The target is a DJ-1/PfpI domain-containing protein from Acidobacteriota.

Target sequence: MTKPLDGLKVLFIVAPKKFRDEELLAPKAAVEAAGGTAVLASTEEGEAEGMLGAKVSVVAVHEVRPTEMAGAVVVGGAGAPGHLWDHGLVHKTLRMIAHDNKPIGALCLSTAVLAKAGLLEGKKATVFVTPDSLKALKEAGAKYEKRPVVVDGLVVTADGPSSAEAFGNIFVQVLAQSRPVRPRG

Starting binder sequence: SEEEEEEALERREKEKIQQTEMLLQFAQEIYQELKQQGKTQEAEQLRQAIQQLEQAFQQIKQNQGASLKAKNQQYEQLIDQIIDVLLKYMELVQ

Computed backbone of the complex, before any changes:
């Protein structure tokens, strides 16, 4: 039996420091359980460290080929505002994947990355609420929704680590539904 | 382990308290802006809402009869209410 995401690569972007551990580990586990391959990237290659001590090997975002990704997730955490929110290459990478009609997602503070990349105009989204994250959504023309996980087309957002498992399960379903129907073999 | 679970609940409580304090401070800033804009009735309504929310916050923190899991759920509900207040009054600030 082929799994829903067999052969698919899913990009996970984390801050190099203080990414939120649950928001990587739960969606990554969901992708892998569905047969997909997680590609972990950050602003620099090396080892990224989470807020709760998780350590993961990452490539630099500039080494990622966006056309090879089936979708992307931006992981949140306290490190996201300083490292990811205003990172131009992260924005460009996400725009390339979204322009190719592939799912994109974000959790927690990293919904603001999608907003700042221009991917939330007129879209419903949720976020870990701070004054700055609400401002980022408002300035981007996003429609904030106070819910754990929000789906709007190919965009999936979650409000924090308590929603990471639900986010991962939903994102896998969106990925599976977005892949081309295979021709009769 | 139970020790790891208790530590996670304590960490979650600290995070919820910190978020609540930040959001209440944000509400206070909106209140001051409404006053400066001469929106006196709206400012007074917000002030009263903030007072009630701060009292609820203190009651959760001081509730020794609730489990930490229950208190964290109460913080989430309070944060939800504070966000409703913020969204309502942020629209009034020009």
């Amino acid at each position: 039996m082929t799994k829903p995401l067999d052969g698919l690569k899913v990009l996970f972007i984390v801050a190099p420091k203080k990414f939120r551990d649950e928001e990587l580990l739960a969606p990554k586990a969901a992708v892998e359980a569905a047969g997909g391959t997680a590609v972990l990237a950050s602003t620099e290659e090396g080892e990224a460290e989470g807020m709760l001590g998780a350590k993961v090997s990452v490539v630099a975002v500039h080494e990622v080929r966006p056309t090879e990704m089936a979708g992307a997730v931006v992981v949140g955490g306290a490190g996201a505002p300083g490292h990811l929110w205003d990172h131009g290459l992260v924005h460009k990478t996400l725009r390339m994947i979204a322009h190719d009609n592939k799912p994109i997602g974000a959790l927690c503070l990293s919904t603001a990355v999608l907003a700042k990349a221009g991917l939330l105009e007129g879209k419903k989204a949720t976020v870990f609420v701070t004054p700055d994250s609400l401002k980022a959504l408002k300035e981007a023309g996003a429609k904030y929704e106070k819910r754990p996980v929000v789906v709007d087309g190919l965009v999936v957002t979650a409000d924090g680590p308590s929603s990471a498992e639900a986010f991962g399960n939903i994102f896998v379903q969106v990925l599976a539904q977005s892949r081309p129907v295979r021709p009769r073999g | 382990s139970e020790e790891e679970e208790e530590e996670a609940l304590e960490r979650r409580e600290k995070e919820k308290i910190q978020q609540t304090e930040m959001l209440l401070q944000f509400a206070q800033e909106i209140y001051q802006e409404l006053k400066q804009q001469g929106k006196t009735q709206e400012a007074e309504q917000l002030r009263q809402a903030i007072q009630q929310l701060e009292q609820a916050f203190q009651q959760i923190k001081q509730n020794q009869g609730a489990s930490l899991k229950a208190k964290n759920q109460q913080y989430e509900q309070l944060i939800d209410q504070i966000i409703d207040v913020l969204l309502k009054y942020m629209e009034l600030v020009q």

Every structure here, and every verdict on whether a change helps or hurts binding, is computed rather than measured.

What does R11K+Q19N do to the starting binder? In its first helix, R11 rests on target L52, near the similarly charged target R20, and Q19 lies against target F128. The variant ranks far lower, so the start remains the working design. No reliable binding pose emerges. Both replacements keep their chemical character but lose reach, which may matter at either site.

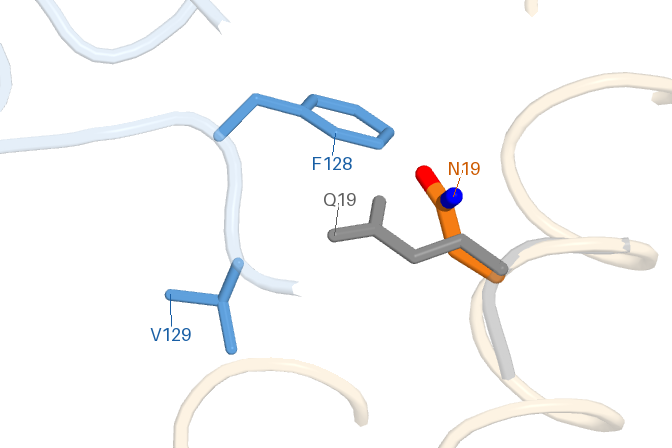
Q19N is overlaid on the earlier pose near target F128 and V129, with the old side chain gray, the new one orange and target residues blue. Throughout, dashed lines are the polar contacts of just the one model drawn; a bond that most other predictions lack is treated as absent in the text.

How does R12K+E15Q+E76M+L87P fare? Binder R12 grazes target S162, and E15 forms a salt bridge with target R20. In the third helix, E76 has no lasting partner and L87 leans on target Y144. The result is a large predicted loss, with no dependable pose. Glutamine removes the charge behind the salt bridge and proline tends to break helices, so either could be responsible.

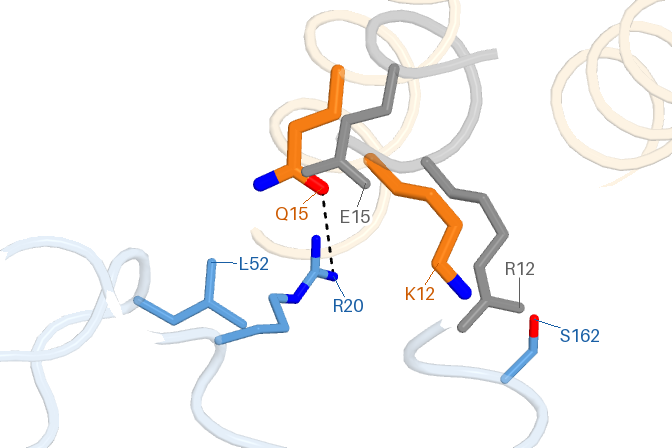
E15Q and R12K are shown with target R20, L52 and S162.

What about I83V+E91D, both in the third helix? Binder I83 sits against target V129, Y144 and K146, while E91 makes no regular contact. This pair ranks higher and becomes the working design. V83 keeps V129 and Y144 but lets go of K146, and D91 forms a salt bridge with target K138. Elsewhere, binder Q19 gains a hydrogen bond to the target backbone at V129, L23 reaches target T130, F26 reaches target K135, and L87 leaves Y144. The new salt bridge and a closer fit of the first helix may both contribute, though neither change is tested alone.

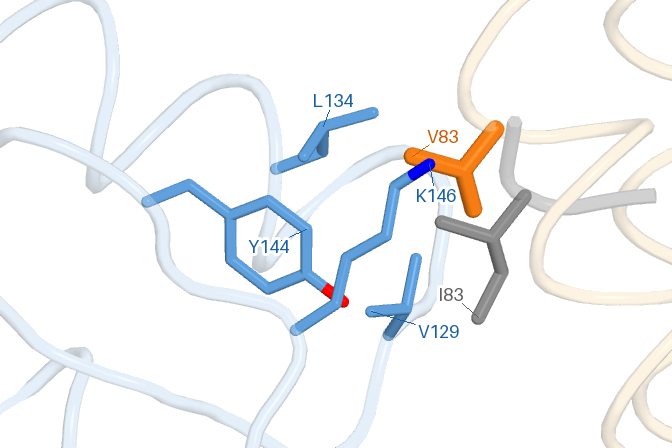
I83V is shown among target V129, L134, Y144 and K146.

Where does R12K+Q19R+F26M+D91E lead? Binder R12 brushes target S162, Q19 meets target F128 and the V129 backbone, F26 covers target P131 and K135, and D91 pairs with target K138. The variant is a much poorer predicted binder. R19 preserves the old contacts and M26 even adds target L134, but K12 and E91 have no stable partners. Binder E15 and R11 also lose their contacts around target R20 and L52. The missing salt bridges may outweigh what methionine adds.

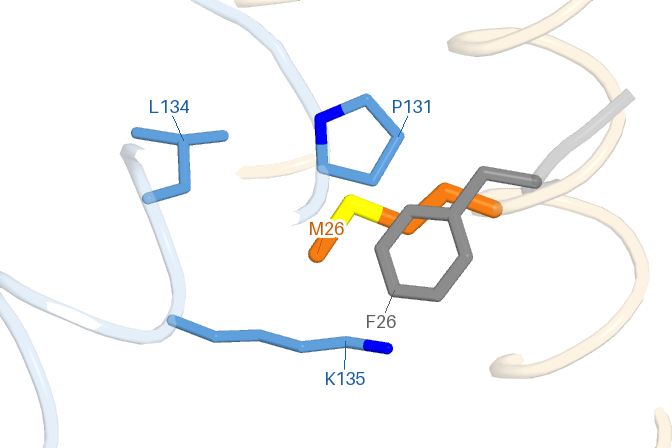
F26M is shown beside target P131, L134 and K135.

What happens with E15P+Q19M+L23Y+L87F? On the target, the binder's E15 pairs with R20, its Q19 touches F128 and the V129 backbone, its L23 fits against V129 and T130, and its L87 now rests on L134. The combination ranks far lower, and its placement is uncertain. Proline probably disturbs the first helix as well as removing a salt bridge, and the aromatic rings may crowd spaces that suited leucine.

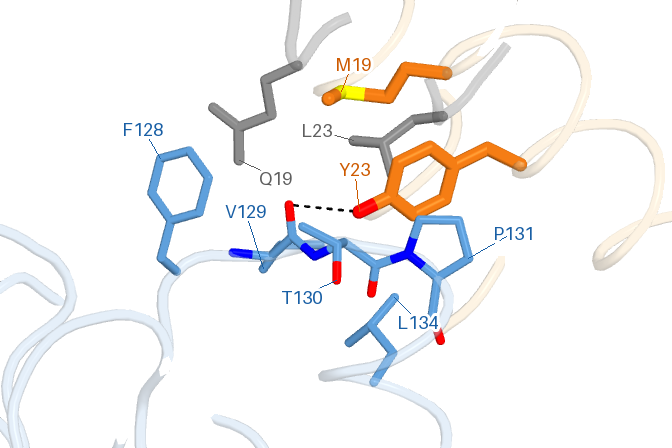
L23Y and Q19M appear with target F128, V129, T130, P131 and L134.

How does the binder respond to R12T+L23D+D84S+M90F? Its R12 only skims target S162, L23 contacts target V129 and T130, D84 forms a salt bridge with target K146, and M90 lies on target L134. A large predicted loss follows, without a trustworthy pose. Aspartate brings a charge to a greasy contact, and serine cannot supply the charge that paired with K146. Both are plausible causes.

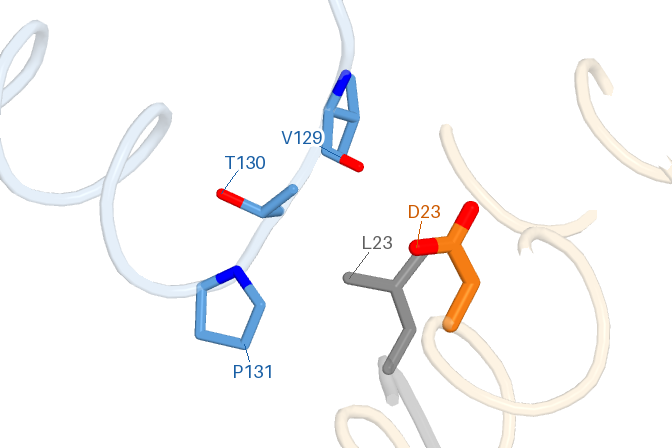
L23D is shown next to target V129, T130 and P131.

What is the effect of Q19E+F26K? Binder Q19 lies along target F128 and hydrogen bonds to the V129 backbone, while F26 spans target P131 and K135. This is a far poorer predicted binder, with no clear docking position. Glutamate lacks glutamine's hydrogen bond donor, and lysine replaces a hydrophobic ring with a positive charge near K135, which could repel it.

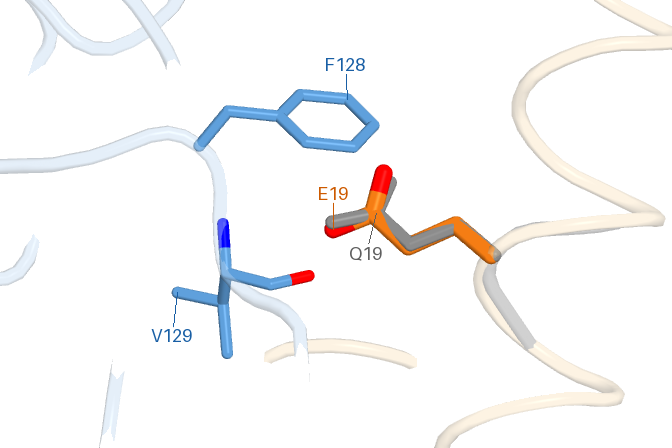
Q19E is overlaid on the earlier pose beside target F128 and V129.

And R11Q+L23V+D84E+M90Q? Binder R11 touches target L52, L23 meets target V129 and T130, D84 pairs with target K146, and M90 contacts target L134. The variant ranks far below the working design and finds no convincing pose. Valine is shorter than leucine and less at home in a helix, while glutamine at 90 offers a polar group to a hydrophobic partner. D84E keeps its charge, but its own effect is hidden among the others.

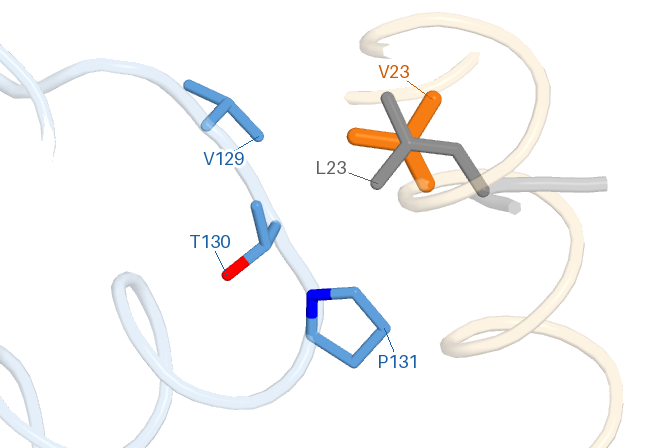
L23V appears with target V129, T130 and P131.

What comes of E15D+L23M? Binder E15 holds the salt bridge to target R20, and L23 nestles against target V129 and T130. The predicted loss is large, and no pose can be relied on. Since one change preserves charge and the other hydrophobicity, geometry may be the issue: aspartate could fall short of R20, and flexible methionine may fit less snugly than leucine.

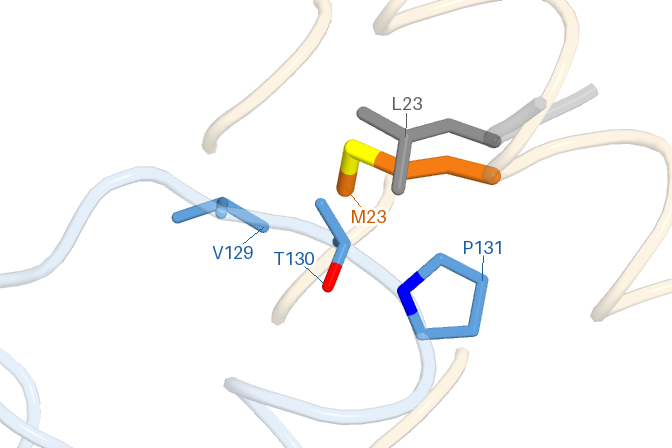
L23M is drawn beside target V129, T130 and P131.

How does Q19G+M22Q+L23Q+F26L turn out? These binder positions line the first helix, facing a target loop: Q19 at F128 and V129, M22 at T130 and P131, L23 at V129 and T130, and F26 at P131 and nearby K135. The design ranks much lower, with its position unresolved. Glycine removes a side chain and loosens the helix, the glutamines add polarity, and leucine covers less than phenylalanine. Together they probably erode the surface that meets the loop.

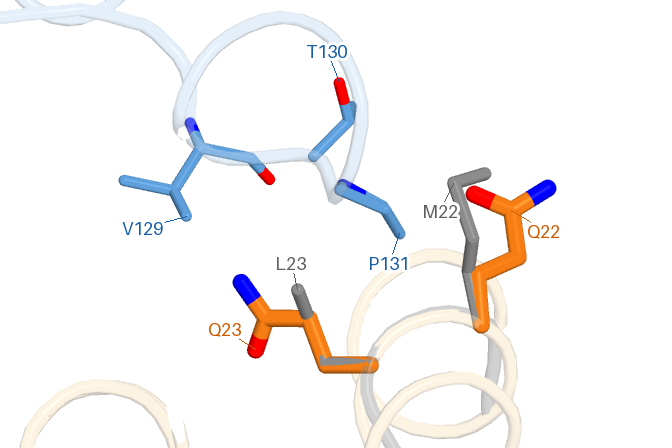
L23Q and M22Q are overlaid on the earlier pose with target V129, T130 and P131.

What does E15S+M22H+L23I+M90A bring? Binder E15 pairs with target R20, M22 and L23 share the target stretch from V129 to P131, and M90 touches target L134. It brings a large predicted loss and no credible pose. Serine gives up the salt bridge, and alanine probably cannot reach L134. Histidine and isoleucine also reshape the face against the loop, so the blame cannot be narrowed down.

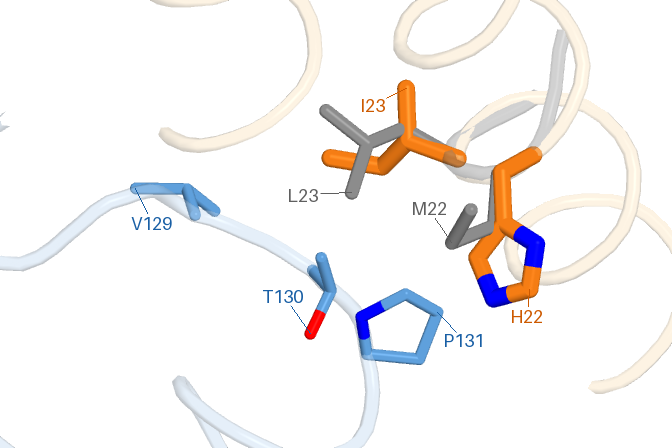
M22H and L23I are overlaid on the earlier pose near target V129, T130 and P131.

Where does R11Y+L23K stand? Binder R11 lies on target L52 close to target R20, and L23 presses against target V129 and T130. The variant is a much poorer predicted binder. Y11 still touches L52, and K23 touches V129 and hydrogen bonds to its backbone, but the pose shifts. Binder Q19 loses its own bond to that backbone, M22 leaves target P131, and F26 trades target K135 for T130 and L134. Lysine may be satisfying its polar tip at the expense of its neighbors' fit, and removing the like charge near R20 is not enough to compensate.

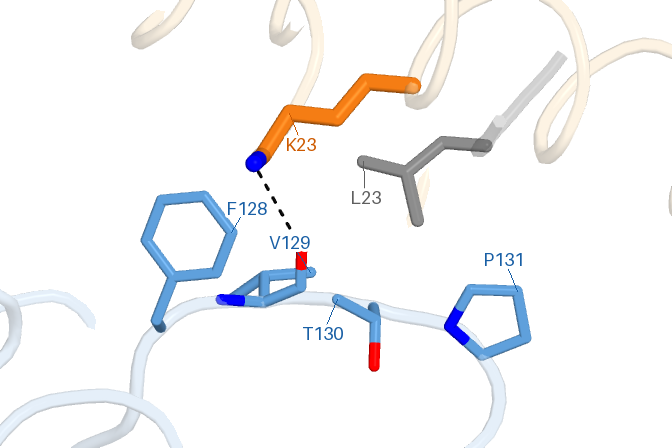
L23K is shown with target F128, V129, T130 and P131.

What follows from Q19M+F26H? Binder Q19 contacts target F128 and bonds to the V129 backbone, and F26 rests on target P131 and K135. The pair ranks far lower, with no well-defined pose. Methionine cannot donate that hydrogen bond, and histidine's smaller, more polar ring is probably a weaker partner for proline.

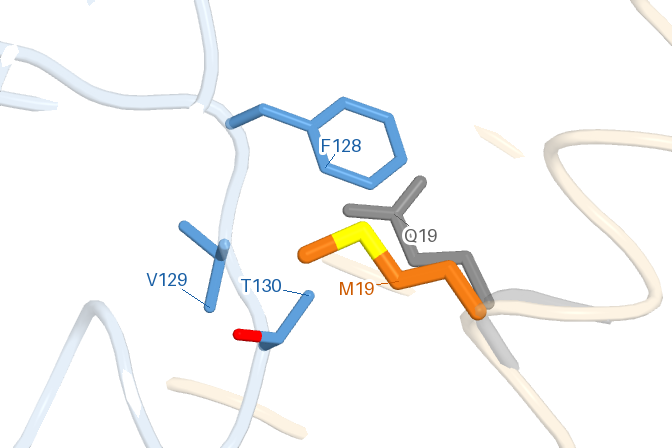
Q19M is overlaid on the earlier pose by target F128, V129 and T130.

How does Q19H+S67P+V83I+L87V compare? Binder Q19 engages target F128 and the V129 backbone, S67 sits in a loop without steady target contact, V83 touches target V129 and Y144, and L87 lies on target L134. This is a better predicted binder and takes over as the working design. H19 keeps the packing and the hydrogen bond, the restored I83 regains target K146, V87 moves to Y144, and P67 stays clear of the target. The first helix gives up some contacts, as M22 leaves target P131, L23 leaves T130 and F26 leaves K135. Histidine's ring may suit F128, and I83 with V87 may fit Y144 well, but the gain belongs to the whole set.

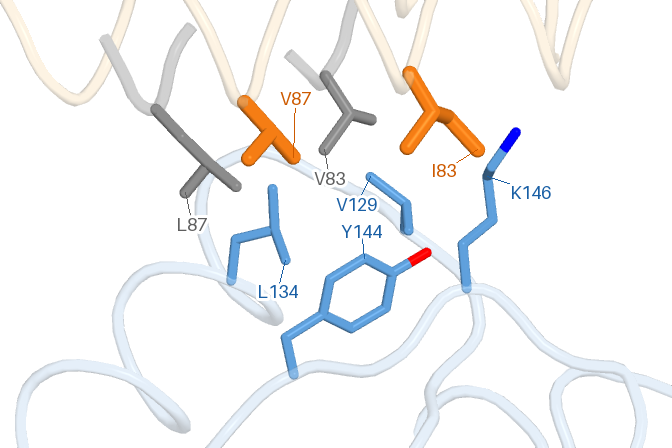
V83I and L87V are shown among target V129, L134, Y144 and K146.

What difference does F26D+V87L make? Binder F26 now rests on target P131 alone, and V87 on target Y144. It makes for a large predicted loss. D26 still touches P131, L87 reaches both Y144 and target L134, and binder D91 again pairs with target K138. Because leucine served at 87 in earlier working designs, the likelier cause is aspartate, a poor substitute for an aromatic face against proline.

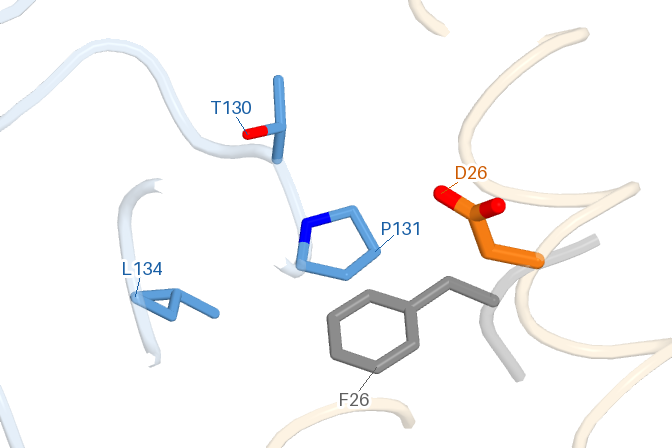
F26D appears beside target T130, P131 and L134.

What about H19E+F26K+L68K+I83R? Binder H19 meets target F128 and the V129 backbone, F26 covers target P131, L68 has no regular target contact, and I83 sits among target V129, Y144 and K146. The variant ranks far lower and has no reliable pose. Every replacement is charged, and arginine at 83 would probably be unwelcome on a hydrophobic patch bordered by K146.

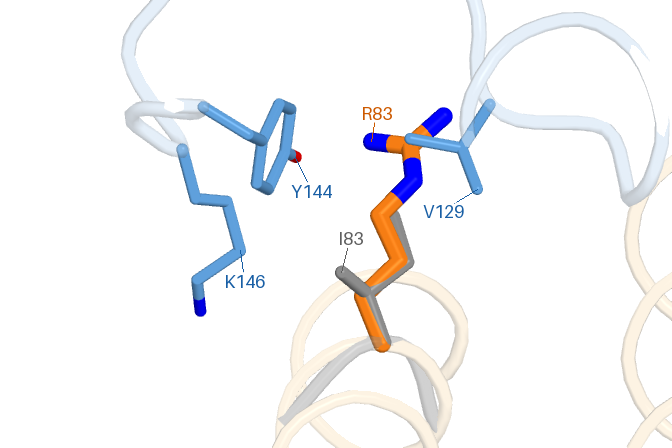
I83R is overlaid on the earlier pose with target V129, Y144 and K146.

How does F26M+D84N do? Binder F26 lies over target P131, and D84 forms the salt bridge to target K146. The result is a far poorer predicted binder. M26 and N84 touch the same partners, and binder M22 regains P131, but the salt bridge is gone. Contact alone seems insufficient when the ring, the charge or both are what made it valuable.

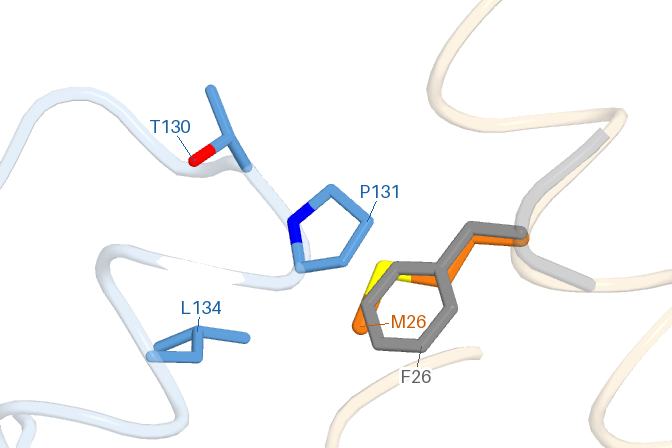
F26M is drawn with target T130, P131 and L134.

What happens under L23W+F26L? Binder L23 sits on target V129 and F26 on target P131. The predicted loss is large, so the working design stands. The binder adopts a different pose, with W23 against target I170, Q173 and V174, and L26 just grazing Q173. Tryptophan may be too bulky for the original site, which leucine at 26 may also hold less well.

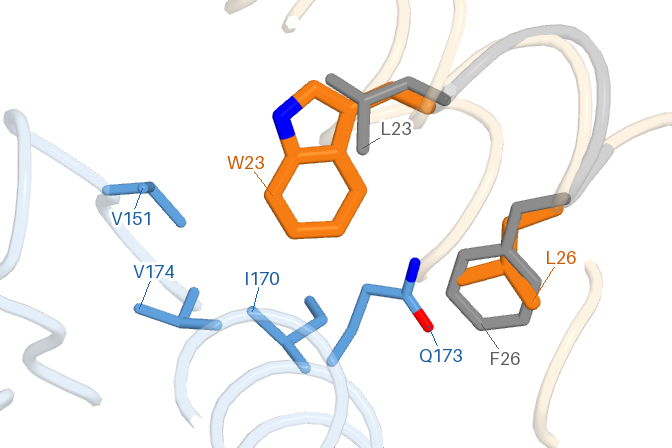
L23W and F26L are shown near target V151, I170, Q173 and V174, with the old binder overlaid on the new pose.

The best design overall comes from the Q19H+S67P+V83I+L87V trial. It ranks higher than the start and has a confidently predicted interface. With position 83 back to isoleucine, its net changes are Q19H+S67P+L87V+E91D.

Final binder sequence: SEEEEEEALERREKEKIQHTEMLLQFAQEIYQELKQQGKTQEAEQLRQAIQQLEQAFQQIKQNQGAPLKAKNQQYEQLIDQIIDVLVKYMDLVQ

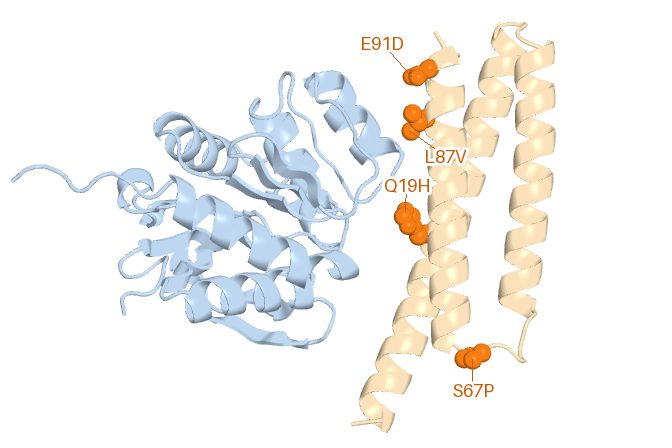
The final complex shows the target in pale blue and the binder in pale orange, with side chains that differ from the start as orange spheres.

The predictions favor a mostly hydrophobic binder face against the target's F128 to P131 loop and nearby L134 and Y144, flanked by acidic residues. Since changes always came in groups, each preference is an inference. In the first helix, L23 on target V129 and F26 on target P131 have the strongest support, as every variant replacing either ranks far lower. Position 19 appears to want a side chain that can lie on F128 and hydrogen bond to the V129 backbone, such as histidine or glutamine, though arginine made those contacts in a losing variant. The favored designs also keep M22 at target T130 and R11 at target L52.

In the third helix, the predictions favor isoleucine or valine at 83, valine or leucine at 87, and methionine at 90 against target L134. Binder E15 and D84 supply the salt bridges to target R20 and K146, while D91's link to K138 comes and goes. They disfavor neutralizing E15 or D84, putting proline within the contact helices, adding charge at 23, 26 or 83, and placing a bulky ring at 23.